Redesigning an antibody Fv against a YCII-related protein

The binder covers a mostly helical face of a YCII-related domain-containing protein from Uliginosibacterium sp., where tryptophans and aliphatic side chains lie alongside acidic and basic residues. All structures here are computer models, and every binding outcome is predicted from them rather than measured.

Target sequence: MKYYVIESHFEKPFETFGDIVPQHRAWLQAWYDKGVLLCSGPKSDKTGGMLVGRADDISAMQALIDGDPYHRNGLARYRIQEFDAVKKAAVLEAG

Starting Fv: VH: EVQLQQSGAELVKAGASVKLSCPASGLTFTDHDMHWVKQRPEQGLEWIGRINAKDGSTKFDPKFQGKATITADTSSNTAYLQLSSLTSEDTAVYYCARRYKLSLDYWGQGTTLTVSS VL: DIQMTQSSSSFSVSLGDRVTITCKATEDVGPYVAWYQQKPGSAPRLLISGADYLETGVPSRFSGSGSGKDYTLSITSLQTEDVATYYCQQNLLYSFTFGGGTKLEIK

The two are predicted to dock like this:
């Protein structure tokens, strides 16, 4: 099990995203429910977002990100950073 | 132009092993997962597994764990499928395919494997 | 493990028909569905990715739709070259599985 920090960058102004915003939020919720995404949110400069997730390998995480409505619609691009979570909070040990 | 030029047909005795090759060209090999798919005569497609060409990590359908091994050689841009302890059930066409985003967009022509008793 | 079921193994069709092929998943697969066409003696060809995205070079008479567990491939005005076997596939990050295939045959 590897952990990932995923940074997105918006390719278009957020106000142009329209109906893709609720689709993206539904996509986030589905992966929260499966325990693959752990948290996410906008960056403070509003140029994109950050996601934290876990998967068996980077190919699995990339496949998940490829299905993001923002990415599918050309609204965001992503950088994925893998790391080994050698220390983590007890809530992550259970899940 | 992306091309996956799979190795030629194989006739192999039951109980032996075989290694099928999938040289790739027209792409940056380490940027893609390579997949293997089995198709028995007159049957549907079965996903075998995949390899990440950059880091060598693999994943398999449970039915092929212990049967199949997938490797890649970045110096020759070639993915390999090795099948062990061959039986008549392994007689099939084996395809390699490249994953791009949400799909397998380029497929090799397939390698026919015939397992004789 | 996610199973993909195509309820019809074959259809007898006529040129010009509207054909709809269905695929059902055992759980919600979201947009992680693809459709492939295969003609005898040839490798599969990607038609639709992400459930509804028509790949470059695929005729506009093909379309994909669906959500949750239920997905469809539609062909409007069937042509001779569309006689083939069609497979759905889920491609979630943990596993890939194909449907059993649906073969189109001319009456």
């Amino acid at each position: 099990m590897k952990y990932y920090v995923i940074e997105s960058h918006f390719e278009k102004p957020f106000e142009t995203f329209g109906d893709i915003v609720p689709q993206h939020r539904a996509w986030l919720q589905a992966w929260y429910d499966k325990g693959v995404l752990l948290c996410s949110g906008p960056k403070s400069d509003k140029t994109g977002g950050m996601l934290v997730g876990r998967a068996d390998d980077i190919s699995a995480m990339q496949a998940l990100i490829d299905g993001d409505p923002y990415h599918r619609n050309g609204l965001a691009r992503y950088r994925i950073q893998e790391f080994d979570a050698v220390k983590k909070a007890a809530v992550l040990e259970a899940g | 132009e992306v091309q996956l030029q799979q190795s030629g047909a194989e006739l192999v005795k039951a109980g032996a092993s075989v290694k099928l090759s999938c040289p790739a060209s027209g792409l940056t090999f380490t940027d893609h997962d390579m997949h293997w798919v089995k198709q028995r005569p007159e049957q549907g497609l079965e996903w075998i597994g995949r390899i990440n060409a950059k880091d060598g990590s693999t994943k398999f359908d449970p039915k092929f764990q212990g049967k199949a091994t997938i490797t890649a050689d970045t110096s020759s841009n070639t993915a390999y499928l090795q099948l062990s302890s061959l039986t008549s059930e392994d007689t099939a066409v084996y395809y390699c395919a490249r994953r791009y985003k949400l799909s397998l967009d380029y497929w090799g022509q397939g390698t026919t494997l015939t397992v004789s008793s | 493990d996610i199973q993909m079921t195509q309820s019809s193994s074959s259809f007898s069709v006529s040129l010009g028909d509207r054909v709809t092929i269905t695929c059902k998943a055992t759980e919600d697969v979201g947009p992680y569905v693809a459709w492939y066409q295969q003609k005898p003696g040839s490798a599969p060809r990607l038609l639709i990715s992400g459930a509804d995205y028509l790949e470059t070079g695929v005729p506009s008479r093909f379309s994909g739709s669906g959500s949750g567990k239920d997905y469809t491939l539609s062909i409007t005005s069937l042509q001779t070259e569309d006689v083939a076997t069609y497979y759905c596939q889920q491609n979630l990050l943990y596993s890939f599985t194909f449907g059993g295939g649906t073969k189109l045959e001319i009456k």

Binder residues are marked heavy or light. Numbering runs sequentially along each chain and follows no antibody scheme.

Trial 1. What is the expected effect of heavy L102→N on binding? Result: It is expected to diminish binding greatly. In CDR-H3, the leucine rests against target D66, G67 and R72, while the asparagine variant cannot be placed reliably on the target. A small polar amide is probably a poor replacement for that nonpolar packing. The starting design remains the current lead.

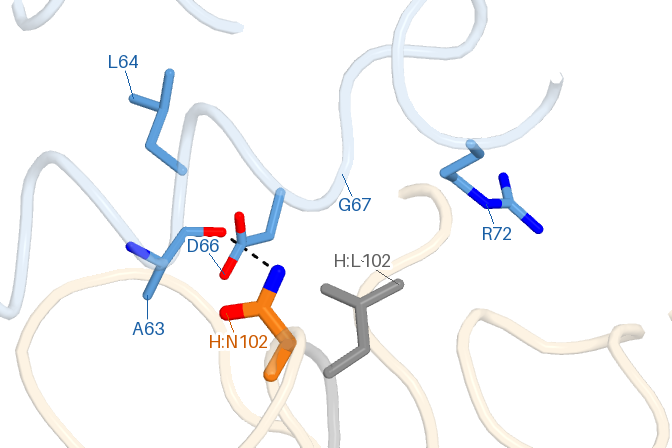
Heavy L102→N, with the old side chain in gray, the new one in orange and target A63, L64, D66, G67 and R72 in blue. Here and below, any dashes link polar atoms that lie close in one sampled model; the discussion ignores those that don't recur across predictions.

Trial 2. In the model, does light Y94→L tighten or loosen the complex? Result: It tightens the modelled complex. The CDR-L3 tyrosine has no lasting contact, whereas leucine settles against target S59 and A63, suggesting that a compact nonpolar group fits these small helical residues better. Light L92 also gains packing with target K34, although heavy R99 loses its contact with target A63 and heavy L102 its contact with target R72. The substitution is carried forward.

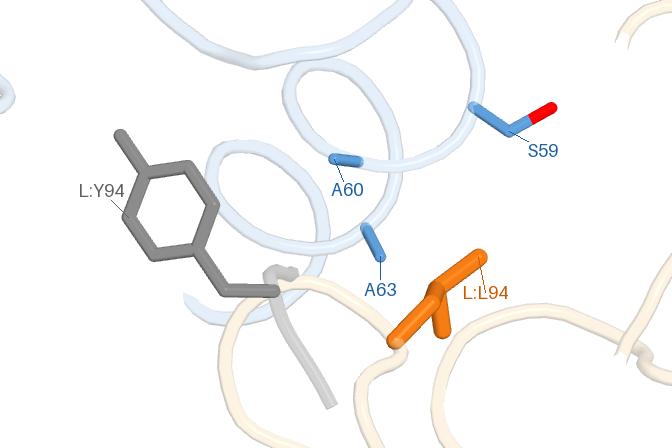
Light Y94→L beside target S59, A60 and A63, with the old binder overlaid on the new pose.

Trial 3. Does light S95→E strengthen the binder's hold on the target? Result: No, predicted binding gets much weaker. This CDR-L3 serine makes no regular contact, so lost contacts do not explain why the variant lacks a convincing bound position. The added bulk and charge might disturb the loop. Serine stays.

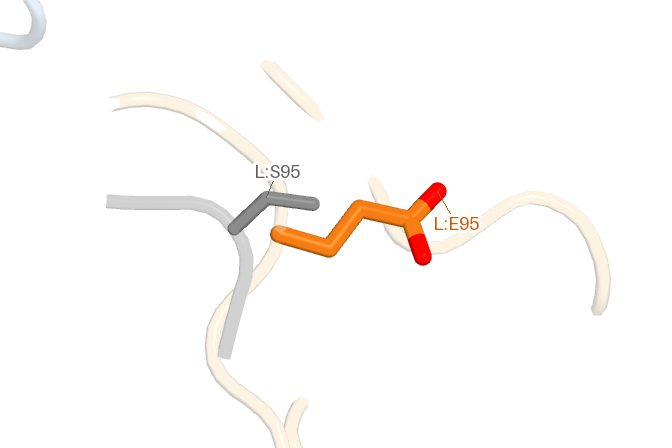
Light S95→E overlaid on the earlier pose, with no target residue near enough to draw.

Trial 4. What is the likely effect of heavy S57→K together with light L92→M? Result: A gain in binding is predicted. In CDR-H2, serine only grazes target D57, while the longer lysine forms a salt bridge with target E82, despite lying near the positive target K2. In CDR-L3, methionine keeps leucine's packing against target W31 and K34, and elsewhere light Y32 adds a hydrogen bond to target W31. Neither substitution can be credited alone, and both enter the current lead.

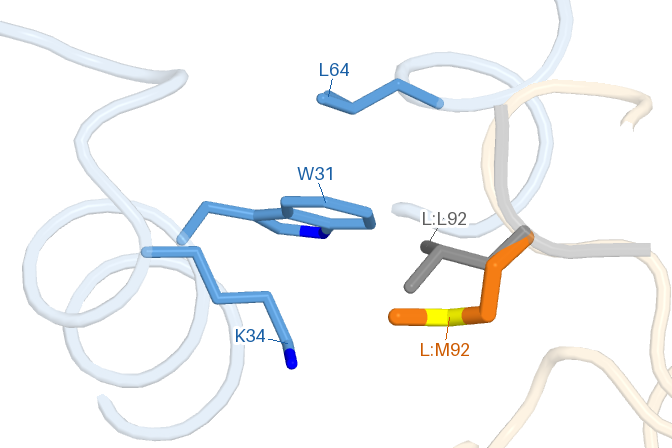
Light L92→M with target W31, K34 and L64.

Trial 5. Does the heavy R50→G variant retain less affinity than the current lead? Result: Yes, it is predicted to retain far less. The CDR-H2 arginine pairs with target D57, and with glycine the model finds no dependable arrangement. Removing the side chain removes that salt bridge and may also make the loop more flexible. Arginine is kept.

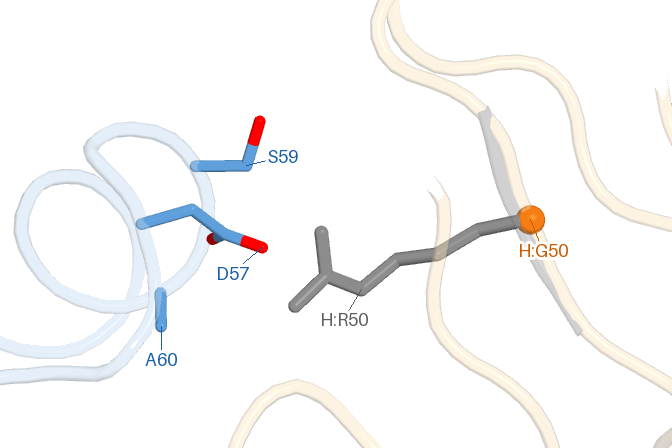
Heavy R50→G overlaid on the earlier pose, near target D57, S59 and A60.

Trial 6. If heavy K59→M is introduced, does binding go down? Result: Yes, predicted binding drops sharply. This CDR-H2 lysine forms a salt bridge with target D56, and the variant's placement is uncertain. Methionine has similar reach but no charge, which suggests that charge is what matters opposite this acidic target loop. The current lead is unchanged.

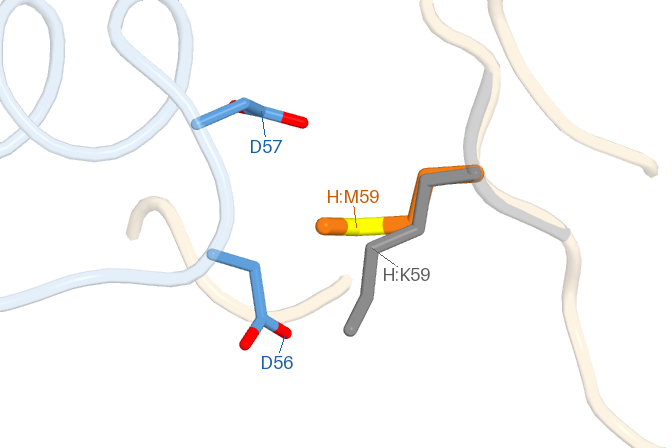
Heavy K59→M overlaid on the earlier pose, near target D56 and D57.

Trial 7. How is light D52→Q expected to affect binding? Result: It is expected to diminish binding. The CDR-L2 aspartate forms a salt bridge with target R72, whereas neutral glutamine holds no contact. The backbone hydrogen bond from light G50 to that arginine also disappears. Light Y53 now leans on target R72, but apparently this does not replace the polar interactions. Aspartate stays.

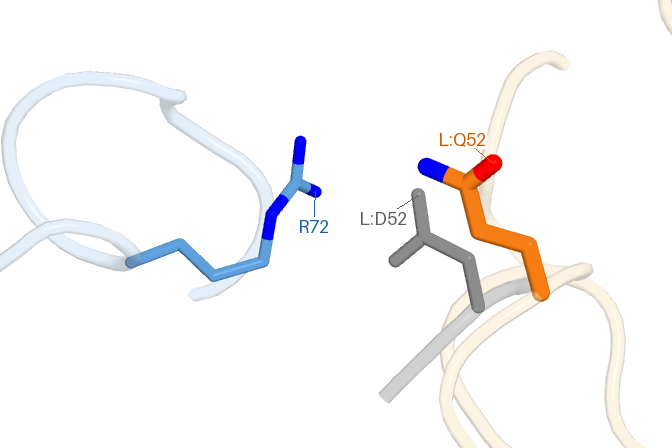
Light D52→Q with target R72.

Trial 8. Do light P31→K and light G50→A tighten or loosen the modelled complex? Result: They loosen it in the model. The CDR-L1 proline lies against target R72, a contact that lysine lacks. In CDR-L2, alanine touches the same arginine but lacks glycine's backbone hydrogen bond to it. Charge repulsion, loss of proline's rigidity or the missing bond could each contribute. Neither substitution is kept.

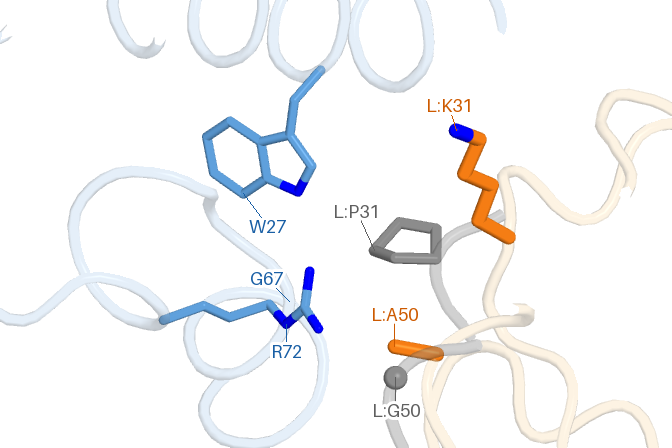
Light P31→K and light G50→A with target W27, G67 and R72.

Trial 9. Do heavy D33→S and heavy L102→V strengthen the hold on the target? Result: No, computed binding gets far weaker. In the current lead, the CDR-H1 aspartate hydrogen-bonds to target S59 and the CDR-H3 leucine covers target D66 and G67. The variant yields no trustworthy complex. Both replacements are shorter and may fail to reach their partners, but their effects cannot be separated. Both are discarded.

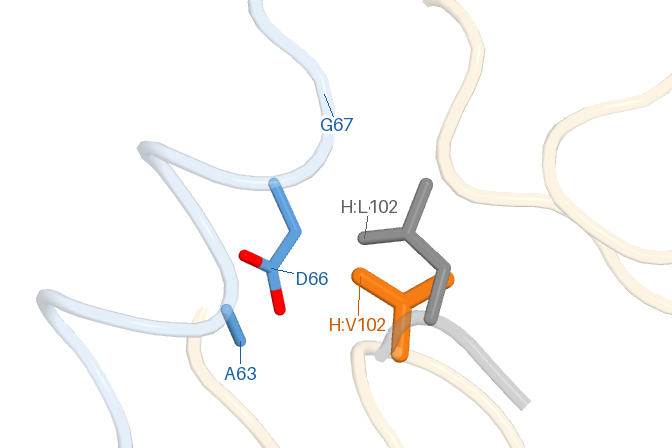
Heavy L102→V with target A63, D66 and G67.

Trial 10. What is likely to follow from light Y32→F with light L93→K? Result: A large loss in binding is predicted. The CDR-L1 tyrosine hydrogen-bonds to target W27, W31 and the L64 backbone, and presses against target W31, L64 and G67. The CDR-L3 leucine sits among target W31, V36, A60 and L64. No clear binding mode emerges for the variant. Phenylalanine lacks the bonding hydroxyl and lysine brings charge to a hydrophobic patch, so either could be responsible. The current lead stands.

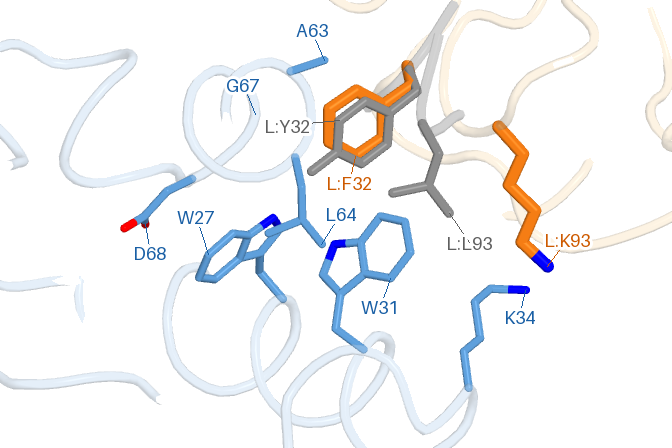
Light Y32→F and light L93→K overlaid on the earlier pose, with target residues including W27, W31, K34 and L64.

Trial 11. Does a variant with light P31→R and light Y32→F retain less affinity than the current lead? Result: Yes, its predicted affinity is much lower. These CDR-L1 neighbours normally supply packing against target R72 and the tyrosine's hydrogen bonds, and the model cannot position the variant with confidence. A second setback involving phenylalanine suggests that the hydroxyl matters, though placing arginine near target R72 may be costly too. Neither is adopted.

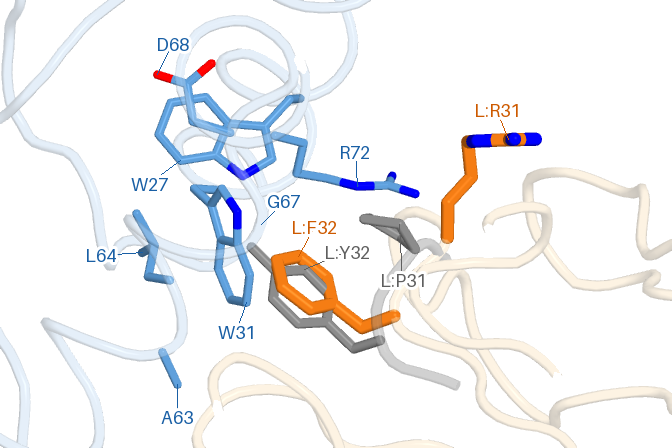
Light P31→R and light Y32→F with target residues including W27, W31, L64 and R72.

Trial 12. If heavy D55→G and heavy K57→R are introduced, does binding go down? Result: Yes, it drops in the prediction. In CDR-H2, aspartate just brushes target I58 and glycine has no stable contact. Arginine remains near the positive target K2 but lacks lysine's salt bridge to target E82. Uncompensated repulsion or a looser loop could explain the decline. The current lead stays.

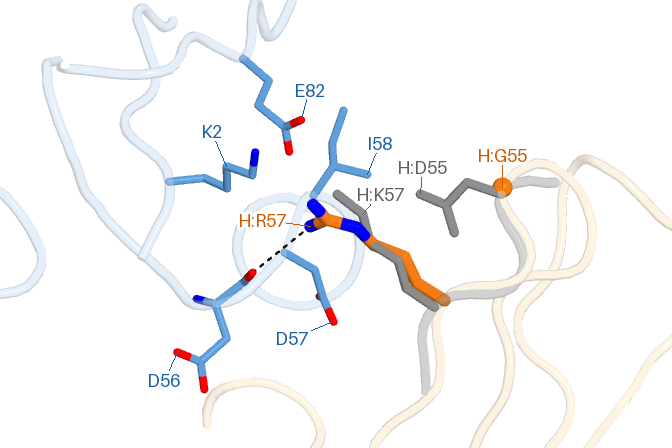
Heavy D55→G and heavy K57→R with target K2, D56, D57, I58 and E82.

Trial 13. What effect is expected from heavy N52→Q with light Y32→D? Result: They are expected to diminish binding severely. The CDR-H2 asparagine hydrogen-bonds to target S59, and the tyrosine engages target W27, W31, L64 and G67. The variant has no well-defined bound position. Aspartate probably cannot replace an aromatic ring on this surface, and glutamine's extra length may spoil the bond to target S59. Both are set aside.

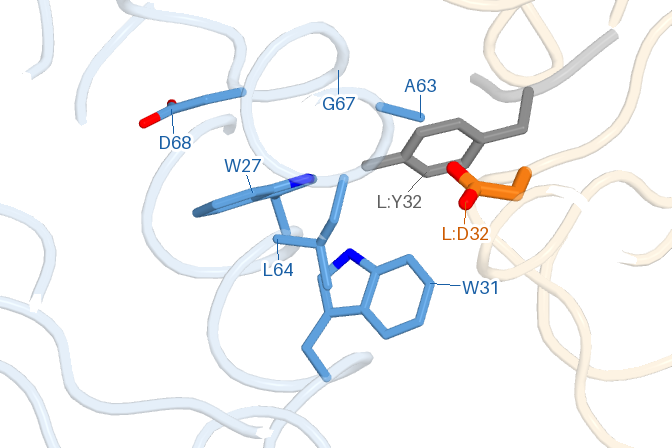
Light Y32→D with target residues including W27, W31, L64 and G67.

Trial 14. In the model, do heavy R99→Y and light Y53→S tighten or loosen the complex? Result: They tighten the modelled complex. In CDR-H3, tyrosine trades arginine's salt bridge with target D66 for a hydrogen bond and adds packing against target A63. In CDR-L2, serine hydrogen-bonds to target R72, where the bulkier tyrosine has no persistent contact. Heavy L102 regains its contact with target R72, while heavy K101 eases off target D66. A closer fit along the helix may explain the gain, which could come from either substitution or both. Both join the current lead.

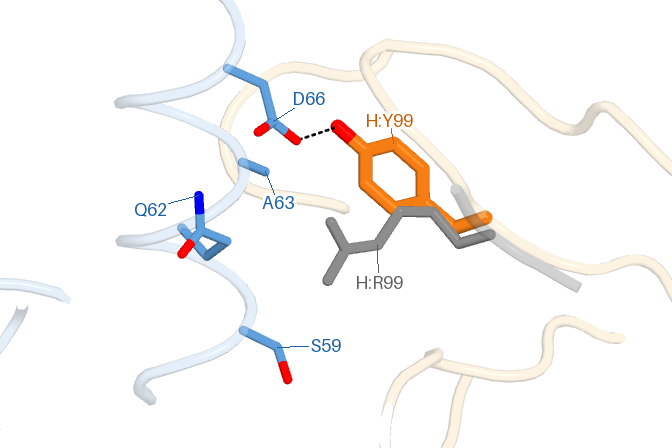
Heavy R99→Y with target S59, Q62, A63 and D66.

Trial 15. Do heavy M34→F and heavy K101→R strengthen the binder's grip? Result: No, predicted binding stays roughly where it is. Heavy position 34, in CDR-H1, makes no consistent contact with either side chain. In CDR-H3, lysine skims target D66 and H71, and arginine adds only a faint touch of target R72. Heavy K57 recovers a salt bridge to target E82 that the current lead lacks, without evident benefit. Neither substitution is retained.

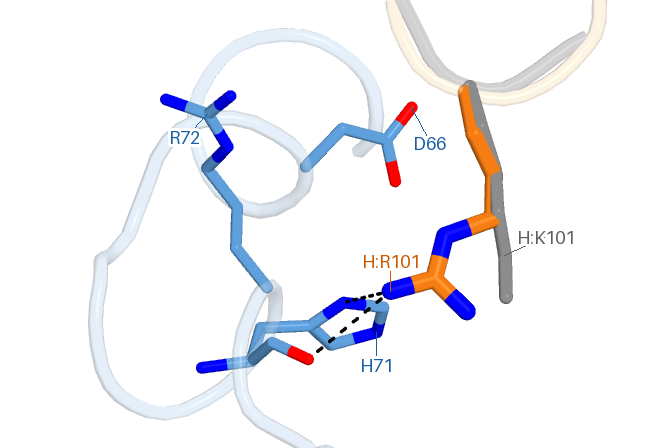
Heavy K101→R with target D66, H71 and R72.

Trial 16. What is the likely effect of heavy K101→R paired with light P31→N? Result: The model predicts a large loss in binding. The CDR-L1 proline now rests against target G67, and asparagine gives up that contact. Arginine grazes only target D66, where lysine also grazes target H71, and heavy K57 is no longer near target K2. These modest shifts hardly explain so large a drop, so proline may also be shaping its loop. The pair is dropped.

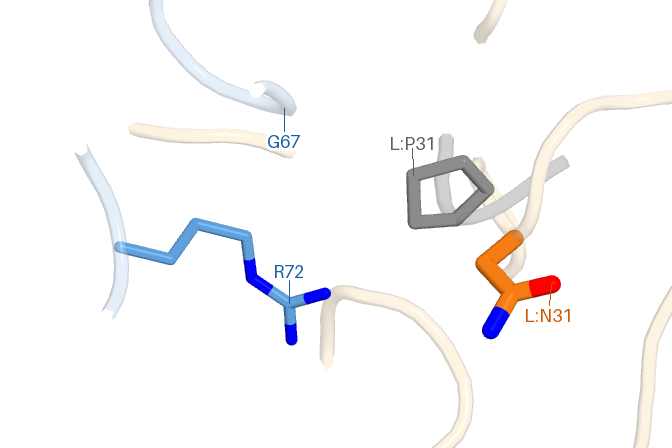
Light P31→N with target G67 and R72.

Trial 17. Does the variant with heavy L102→K and light D52→E retain less affinity than the current lead? Result: Yes, its computed affinity is far lower. The CDR-H3 leucine fits against target D66, G67 and R72, and the CDR-L2 aspartate pairs with target R72. The variant cannot be reliably placed. Lysine may repel that arginine, while glutamate keeps the charge but may be too long. Neither is carried forward.

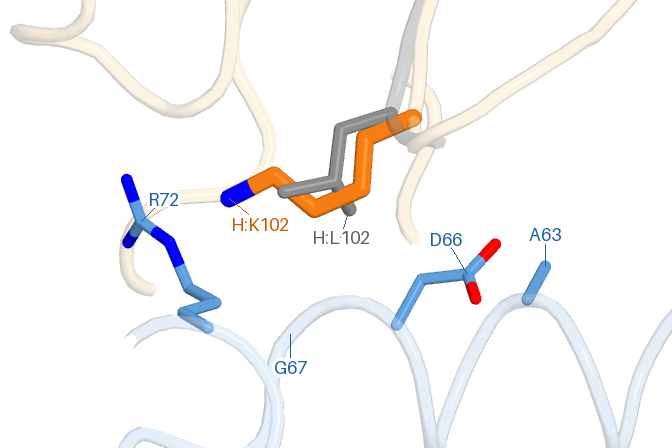
Heavy L102→K overlaid on the earlier pose, near target A63, D66, G67 and R72.

Trial 18. If heavy K101→R is introduced alone, does binding go down? Result: No, predicted binding holds steady. Arginine lies against target H71, where lysine has only glancing contact with target D66 and H71. This CDR-H3 position seems to accept either basic residue, which points to light P31→N as the likely cause of the loss in trial 16. Lysine stays.

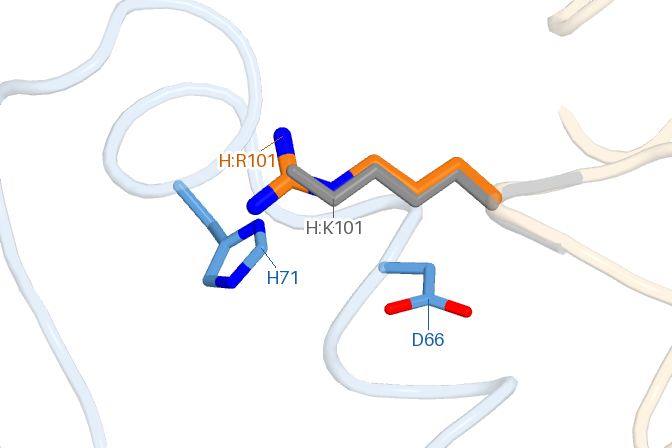
Heavy K101→R with target D66 and H71.

The best design overall comes from trial 14 and carries heavy S57→K and R99→Y with light Y53→S, L92→M and Y94→L. It is predicted to bind far better than the starting Fv, and its interface is modelled with confidence.

Final Fv: VH: EVQLQQSGAELVKAGASVKLSCPASGLTFTDHDMHWVKQRPEQGLEWIGRINAKDGKTKFDPKFQGKATITADTSSNTAYLQLSSLTSEDTAVYYCARYYKLSLDYWGQGTTLTVSS VL: DIQMTQSSSSFSVSLGDRVTITCKATEDVGPYVAWYQQKPGSAPRLLISGADSLETGVPSRFSGSGSGKDYTLSITSLQTEDVATYYCQQNMLLSFTFGGGTKLEIK

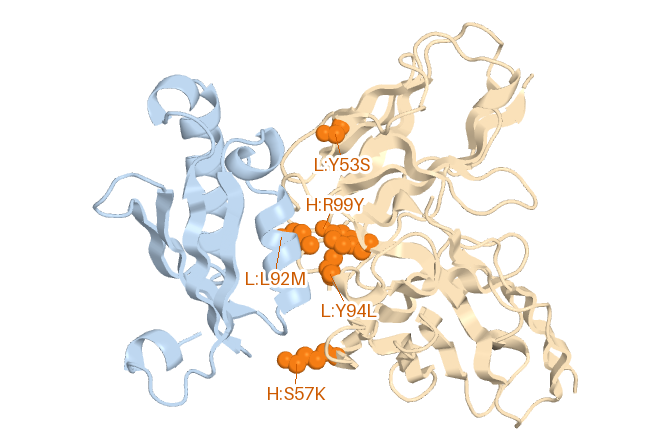
The whole final complex, with the target in pale blue, the binder in pale orange and side chains that differ from the start as orange spheres.

What does this target want from a binder? On the hydrophobic patch around target W31 and L64, the predictions favor nonpolar side chains at light 92 and 93, beside a tyrosine at light 32 that offers both a ring and a hydroxyl. Along the helix from target S59 to G67, they favor leucine at light 94 and heavy 102 and proline at light 31, with hydrogen bonds from heavy D33, N52 and Y99. Several of these preferences rest on paired substitutions, so they are less certain individually.

At the charged sites, the predictions favor opposite charges: heavy R50 and K59 facing target D57 and D56, and light D52 facing target R72, supported by hydrogen bonds from light S53 and the light G50 backbone. Heavy 101 can be lysine or arginine. The changes to avoid are neutralizing those three salt bridges, putting polar or charged residues in the main packing positions, and placing glutamate at light 95, even though the serine there has no lasting contact with the target.